The target is Activator of Hsp90 ATPase homologue 1/2-like C-terminal domain-containing protein, from Pedobacter.

Target sequence: MRIEKSVLINTTPDKIWKVFTNPLITRKLGGIYKTDWNPDSFFGWQNLSGIQITYGRLLDYRPGEYLKHELFTGKDMQELSSVISYTTMFKHDHTILYATEELFEELTDAEFGDAVSGWEAALQELKKVAESPSDLKIK

Starting nanobody, numbered sequentially along the chain: EVQLVESGGGLVQPGGSLRLSCAASGGTIRRSAMGWFRQAPGKEREFVAAINVLSGRTAYADSVKGRFTISADNSKNTAYLQMNSLKPEDTAVYYCAKFDSLYGDDWGQGTLVTVSS

In silico complex, binder last:
Amino acid sequence: MRIEKSVLINTTPDKIWKVFTNPLITRKLGGIYKTDWNPDSFFGWQNLSGIQITYGRLLDYRPGEYLKHELFTGKDMQELSSVISYTTMFKHDHTILYATEELFEELTDAEFGDAVSGWEAALQELKKVAESPSDLKIK
Amino acid sequence: EVQLVESGGGLVQPGGSLRLSCAASGGTIRRSAMGWFRQAPGKEREFVAAINVLSGRTAYADSVKGRFTISADNSKNTAYLQMNSLKPEDTAVYYCAKFDSLYGDDWGQGTLVTVSS
Repeated sequence: MRIEKSVLINTTPDKIWKVFTNPLITRKLGGIYKTDWNPDSFFGWQNLSGIQITYGRLLDYRPGEYLKHELFTGKDMQELSSVISYTTMFKHDHTILYATEELFEELTDAEFGDAVSGWEAALQELKKVAESPSDLKIK
Repeated sequence: EVQLVESGGGLVQPGGSLRLSCAASGGTIRRSAMGWFRQAPGKEREFVAAINVLSGRTAYADSVKGRFTISADNSKNTAYLQMNSLKPEDTAVYYCAKFDSLYGDDWGQGTLVTVSS
């Protein structure tokens, strides 16, 4: 199964990618990515309370262009759940962020619906943070 | 729309026990982390316990470690907080939270726990 989502963001690719990579900005989404940004390193979302939410591995990171990582499942968090990729396409006066999740574990219909809704909400929050020009420095 | 409903709060004597429940609807918990937070009057909300439902990994605040146990039951879409050896300092409104990756958390309305002689 595959989830493909996109969102139009009224800013530059550089600002969008800083939402992923700068923890001071990322925390406005309610967490940070725990990673050293090297291929094969750990890659997972940690909330502001320090709780590790997701467990994964960084596959590819090209600054300003592309991010690809695994998500794990199972009690040991070593089984492949999905592969997520992000890319940006700069247009005339805005940027389109594309997000894809390829699922390798079986989900119930309810769990799949949750994943689709979660993506929609996440991309809207990312858009809001990326479009906030001065709030990123005043906080 | 995710909704979290806490229950099981009440008045208990020091040394007593309570079990809090957090029933989720409009979203599933299996692939989520579930947490409990508390807020005493005049204080900021503080972390109590969390569980990554899928892995079963837990975390606890130092002040509750060894006394409180968080758990989850996927078949009932519900998280629990077993609170033992309760102290007056544990008096607070207890909030359930559901964490799902990149976006904001879902929160319940809270349940009051009062530990008093």

All structures and changes in binding described here are computed predictions, and none has been measured.

## Mutant 1: G26P and A50K

In the nanobody's CDR1, G26 grazes the target's D114, and in CDR2, A50 rests against the target's I51. Mutating both gives a large predicted loss, and the starting design remains the parent sequence.

The mutant has no reliable bound structure, so its contacts are unknown. Lysine may be too long and too charged for a spot against isoleucine, or proline may deny CDR1 a backbone shape that glycine allows. Either could be responsible.

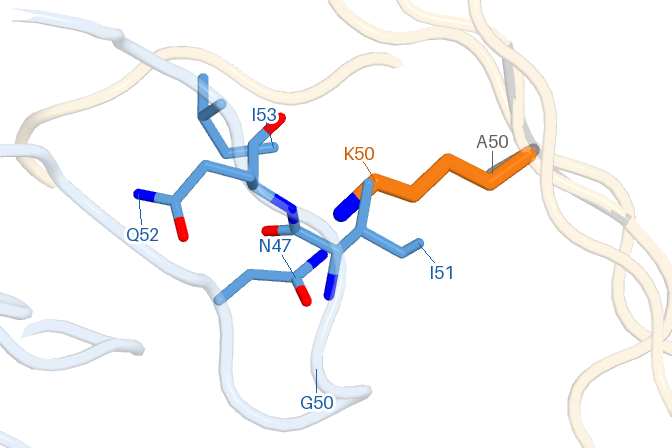
A50K laid onto the parent's pose near target N47, I51, Q52 and I53, with the old side chain gray, the new one orange and target residues blue. In every panel, a dashed line is a polar contact in that particular model; the text follows the consensus of the predictions, so the two can differ.

## Mutant 2: T28R

T28 in CDR1 lies against the target's helical residues A110, E111 and D114, and hydrogen-bonds to D114 through both its backbone and its side chain. Arginine here brings a predicted loss and is not kept.

R28 holds the same neighbours and the backbone bond, but the side-chain bond disappears. It forms no salt bridge with either acid, although the binder's R31 gains one with target E101. The short hydroxyl of threonine probably suits D114 better than a long, flexible cation does.

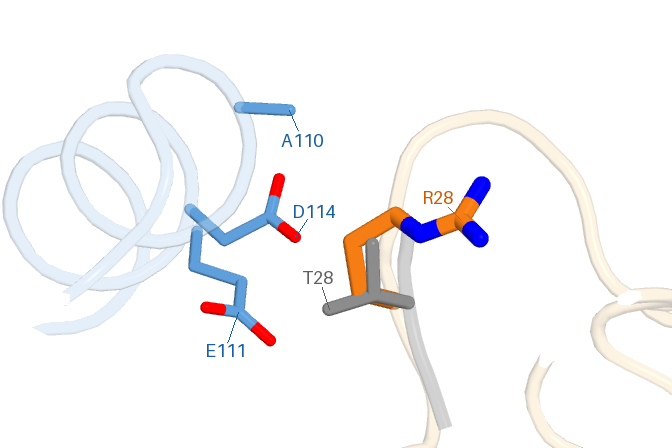
T28R with target A110, E111 and D114.

## Mutant 3: D100A

D100 in CDR3 makes only glancing contact with the target's I53. The change to alanine is a predicted gain, and D100A enters the parent sequence.

The backbone of A100 now hydrogen-bonds to target W45, while the binder's N52 loses its bond to the backbone of target I53. Aspartate had no charged partner here, so removing it may spare the cost of drawing a carboxylate out of water and let the loop settle.

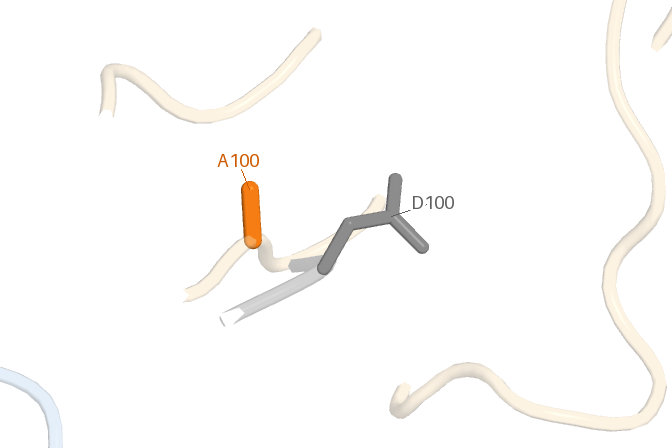
D100A, with no target residue close enough to be drawn.

## Mutant 4: A100L and Y103I

Both mutations fall in CDR3. A100 has its backbone bond to target W45, and Y103 lies along a target helix at G118, A121, A122 and E125. Together they produce a predicted loss, leaving the parent sequence unchanged.

L100 only brushes W45 and I53 and lacks the backbone bond, while I103 keeps the helix contacts except for G118. The binder's N52 regains its bond to the I53 backbone and R31 pairs with target E101, evidently without making up the difference. Leucine may displace the loop, or isoleucine may be a poor substitute for a flat ring, but this mutant cannot separate the two.

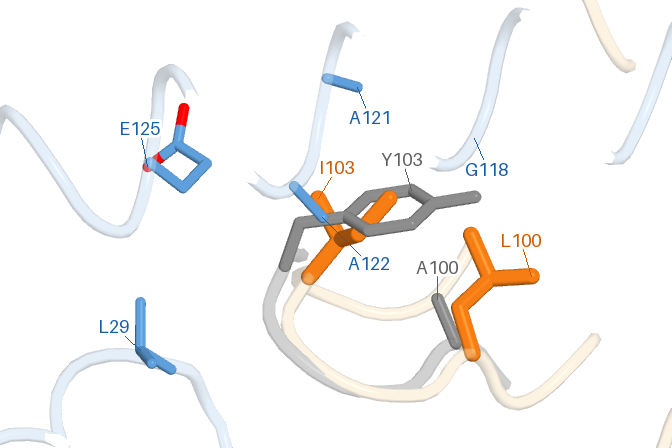
Y103I and A100L, with target L29, G118, A121, A122 and E125.

## Mutant 5: Y103W

Here the binder's Y103, which lies against target G118, A121, A122 and E125, becomes tryptophan. Predicted binding is essentially unchanged, and tyrosine stays.

W103 reaches a largely hydrophobic pocket formed by target F20, L29, Y33, W45, Y86, A122 and L126, and hydrogen-bonds to the A122 backbone. Its neighbours shift too: L102 trades target Y33 for W119, S101 leaves target W45, and R57 leaves target Y55. These lost contacts may offset whatever the pocket offers.

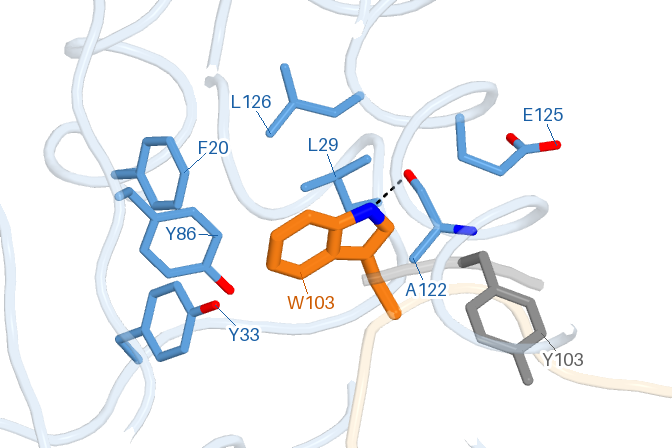
Y103W with target F20, L29, Y33, Y86, A122, E125 and L126.

## Mutant 6: R31T and S101Y

R31 in CDR1 forms a salt bridge with the target's E105 and leans on L107, while S101 in CDR3 touches the target's W45. A large predicted loss follows when both are replaced, and neither mutation is retained.

No dependable pose emerges for this mutant. Threonine cannot supply the salt bridge, and tyrosine may crowd the space beside W45, but the share due to each is unknown.

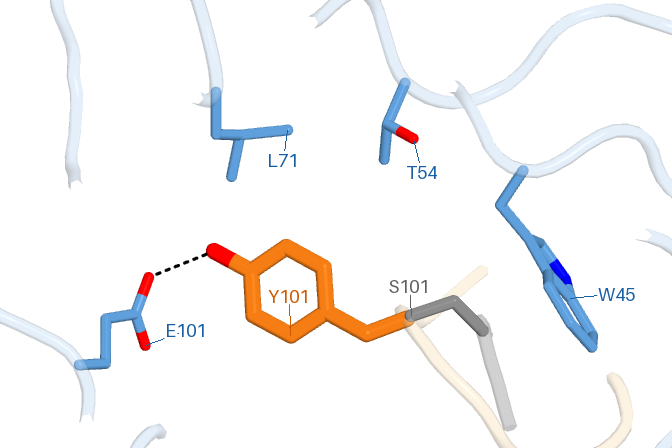
S101Y with target W45, T54, L71 and E101.

## Mutant 7: A33V

The binder's A33, in CDR1, only just reaches the target's loop residue I53 in the parent sequence. Valine yields a predicted gain and is carried forward alongside D100A.

V33 sits properly against I53. Its extra methyl groups probably fill a small hydrophobic gap, enough to outweigh the contacts lost between binder R57 and target Y55, and between binder Y103 and target G118.

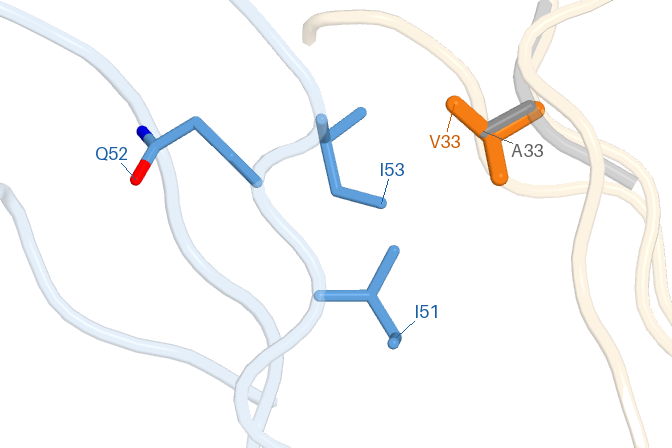
A33V with target I51, Q52 and I53.

## Mutant 8: S55N

S55 in CDR2 nestles against K75 and M77 in a target loop. With asparagine the predicted loss is large, so serine stays.

N55 touches the same residues, and the contacts do not explain the result. The larger amide may fit awkwardly with CDR2 in this arrangement, though that is conjecture.

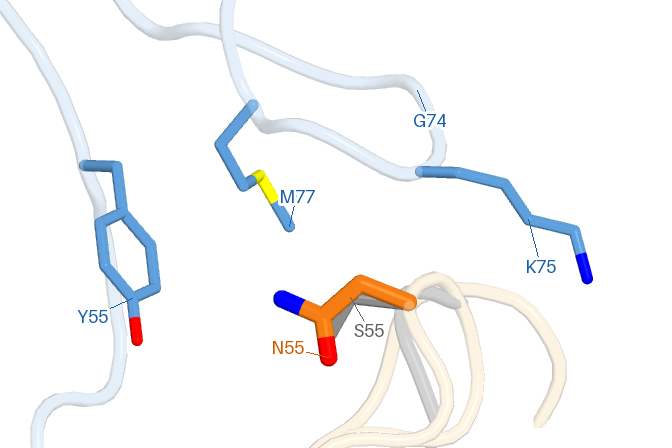
S55N with target Y55, G74, K75 and M77.

## Mutant 9: N52H and L54I

Also in CDR2, N52 is in marginal contact with target I53, Y55 and M77, and L54 lies against target T73 and M77. The pair scores a predicted gain, and both mutations join the parent sequence.

H52 settles against Y55 and M77, I54 moves to target G74, and the binder's R31 adds a contact with target E111. A histidine ring plausibly suits the aromatic and sulfur-containing side chains better than a small amide does, with isoleucine perhaps making room. Neither mutation is tested alone here, so the credit belongs to the pair.

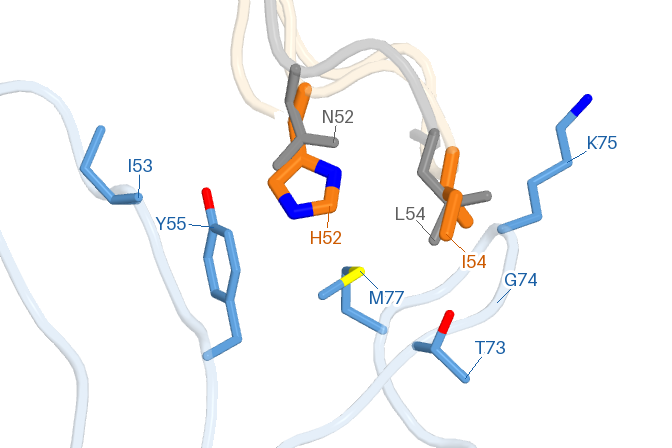
L54I and N52H, with target I53, Y55, T73, G74, K75 and M77.

## Mutant 10: S101T and Y103W

In the current CDR3, S101 touches target W45, and Y103 rests only on target E125. Changing both makes no appreciable difference to predicted binding, and the parent sequence stands.

W103 enters the same pocket as before and again bonds to the A122 backbone. T101 leaves W45 and skims target T54 and L71. The binder's L102 gains target W119 but gives up Y33 and W45, and T28 loses target A110. CDR3 again seems to exchange one set of contacts for another of similar worth.

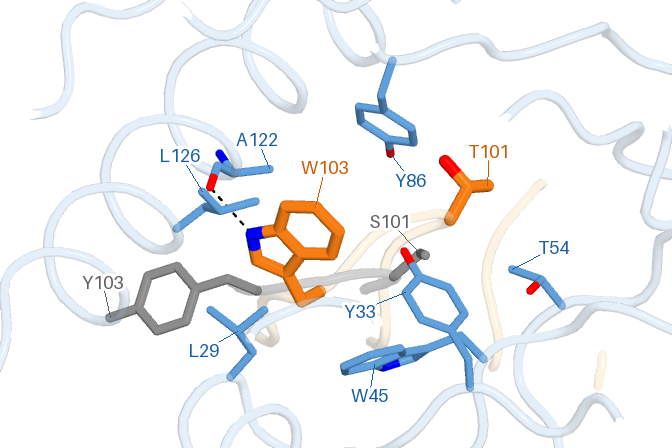
Y103W and S101T, with target L29, Y33, W45, T54, Y86, A122 and L126.

## Mutant 11: S55N with H52 and I54

The binder's S55 still touches target K75 and M77, but now has H52 and I54 nearby. In this setting asparagine is neutral for predicted binding, and it is not adopted.

N55 keeps its contact with K75 and hydrogen-bonds to the backbone of target G74 and K75, while H52 bonds to the backbone of target Q52. In exchange, N55 and R57 come away from target M77, and I54 from G74. The contrast with mutant 8 suggests that the remodelled CDR2 lets the amide find partners, so a result at this position depends on its neighbours.

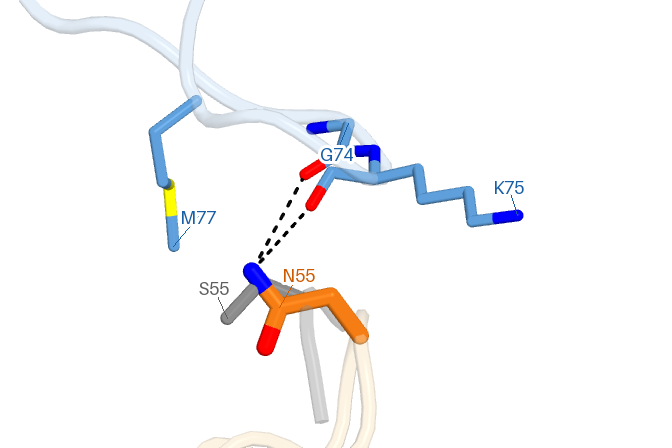
S55N with target G74, K75 and M77.

## Mutant 12: H52V

The binder's H52 lies against target Y55 and M77. Swapping it for valine leads to a predicted loss, and histidine is kept.

V52 reaches M77 but not Y55. The binder's I54 also loses target G74, and T28 loses target A110. Hydrophobic character alone seems insufficient here: histidine probably has the reach and flat shape to meet Y55 and M77 together.

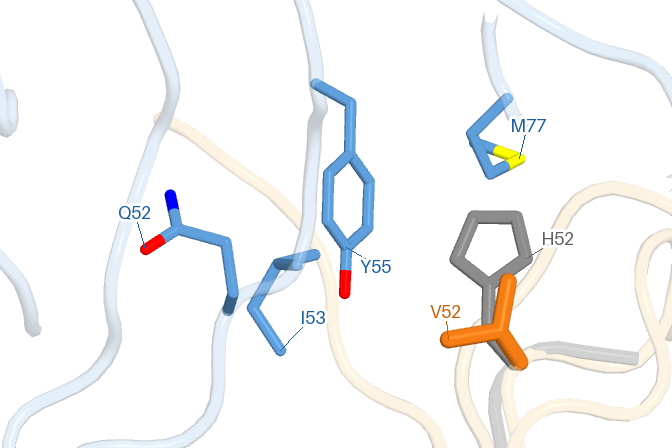
H52V with target Q52, I53, Y55 and M77.

## Mutant 13: R31Y

R31 in CDR1 pairs with the target's E105 and touches L107 and E111. Tyrosine causes a large predicted loss and is dropped.

Y31 retains only L107. The binder's T28 lies against target D114 but loses its side-chain bond there, along with its contacts with A110 and E111. A new bond from H52 to the backbone of target I53 does not compensate. A neutral ring cannot replace the salt bridge, and the change appears to unsettle the rest of CDR1.

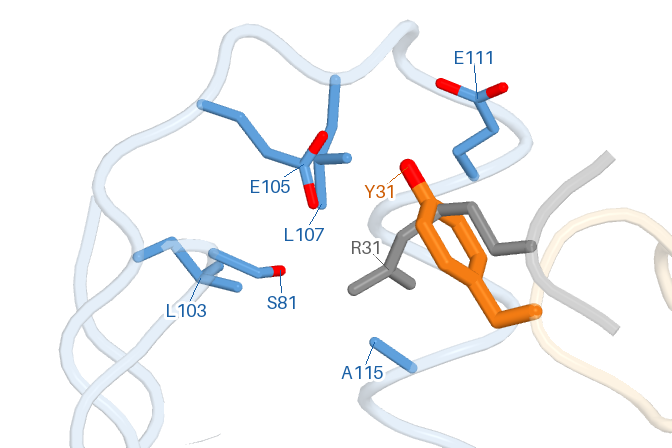
R31Y with target S81, L103, E105, L107, E111 and A115.

## Mutant 14: Y103W with the revised CDR2

The binder's Y103, resting on target E125, becomes tryptophan, this time with S101 left in place. The prediction shows neither gain nor loss, so tyrosine remains.

W103 once more occupies the pocket and bonds to the A122 backbone. L102 trades target Y33 for W119, S101 loses target W45, and T28 loses target A110. Since the outcome matches mutant 10, S101T is unlikely to have been hiding a benefit from tryptophan.

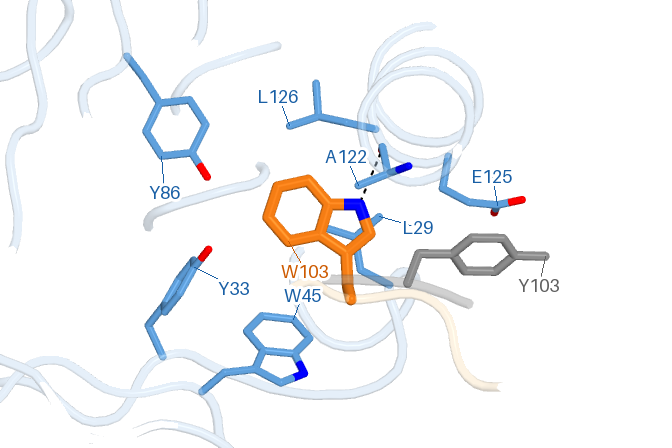
Y103W with target L29, Y33, W45, Y86, A122, E125 and L126.

## Mutant 15: Y103F

This mutation removes the hydroxyl from the binder's Y103, whose contact is with target E125. Predicted binding holds level, and the parent sequence is retained.

F103 turns toward target L29, W45, A122 and L126. The binder's S101 and L102 both lose W45, while L102 gains target W119 and H52 bonds to the backbone of target Q52. The hydroxyl appears dispensable, and entering the pocket again seems to cost the neighbouring residues as much as it earns.

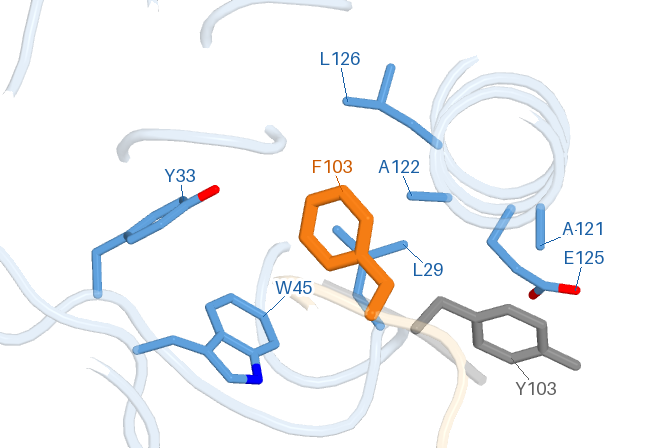
Y103F with target L29, Y33, W45, A121, A122, E125 and L126.

## Mutant 16: R31L

Leucine replaces the binder's R31, which bridges to target E105 and lies against L107 and E111. The result is a large predicted loss, and arginine stays.

L31 touches only E111. Elsewhere T28, I54 and S101 lose target A110, G74 and W45 respectively, although Y103 gains target L29, W45 and a hydrogen bond to Y33. Aromatic and aliphatic replacements both do poorly on their own, which points to arginine's charge and reach as the features that matter. R31T may therefore account for much of the predicted loss in mutant 6.

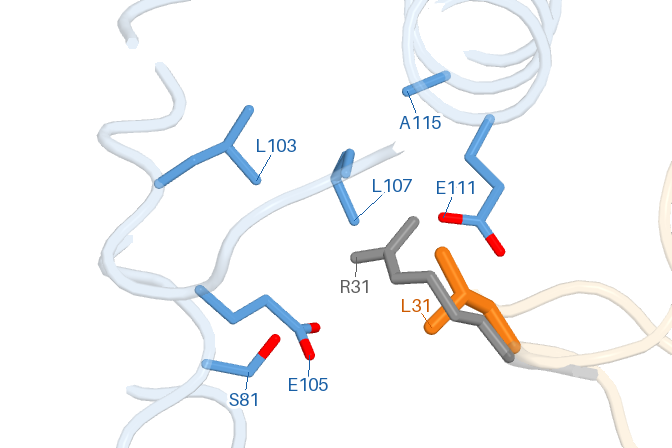
R31L with target S81, L103, E105, L107, E111 and A115.

## What the predictions favor

The best design is mutant 9, which carries A33V, N52H, L54I and D100A. It shows a large predicted gain over the starting nanobody, and its interface is modelled with confidence.

Final sequence: EVQLVESGGGLVQPGGSLRLSCAASGGTIRRSVMGWFRQAPGKEREFVAAIHVISGRTAYADSVKGRFTISADNSKNTAYLQMNSLKPEDTAVYYCAKFASLYGDDWGQGTLVTVSS

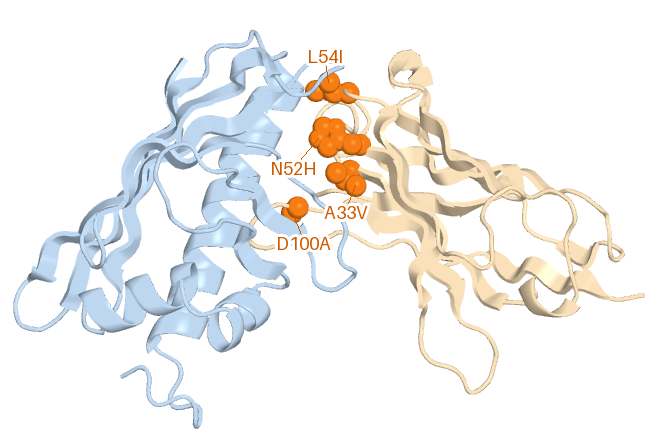
The final complex, with the target pale blue, the binder pale orange and the side chains that differ from the start as orange spheres.

At the target's acidic patch, the predictions favor arginine at binder position 31 to pair with E105, and threonine at 28 to hydrogen-bond with D114. The binder's R30 also bridges to E105 and E111, though it is never varied.

Along the target loop from S49 to I53, they favor a close hydrophobic fit, with valine at binder position 33 against I53. The binder's F99 also meets I53, A50 and framework F47 meet I51, and framework F37 meets S49, though none of these is tested alone. Around target Y55 and G74 to M77, the preferred CDR2 has histidine at 52 with isoleucine at 54 and serine at 55, while R57 bonds to the backbone of target D76.

In CDR3, the predictions favor a small, uncharged residue at 100, with S101 and L102 against target W45. Tyrosine, phenylalanine and tryptophan serve about equally at 103, where a deeper fit brings no predicted gain.

The changes to avoid are neutral replacements for R31, arginine at 28, valine at 52 and an unpaired acid at 100. Asparagine at 55 is tolerated only alongside H52 and I54. The pairs G26P with A50K, A100L with Y103I, and R31T with S101Y are also disfavored, although their individual effects remain unresolved.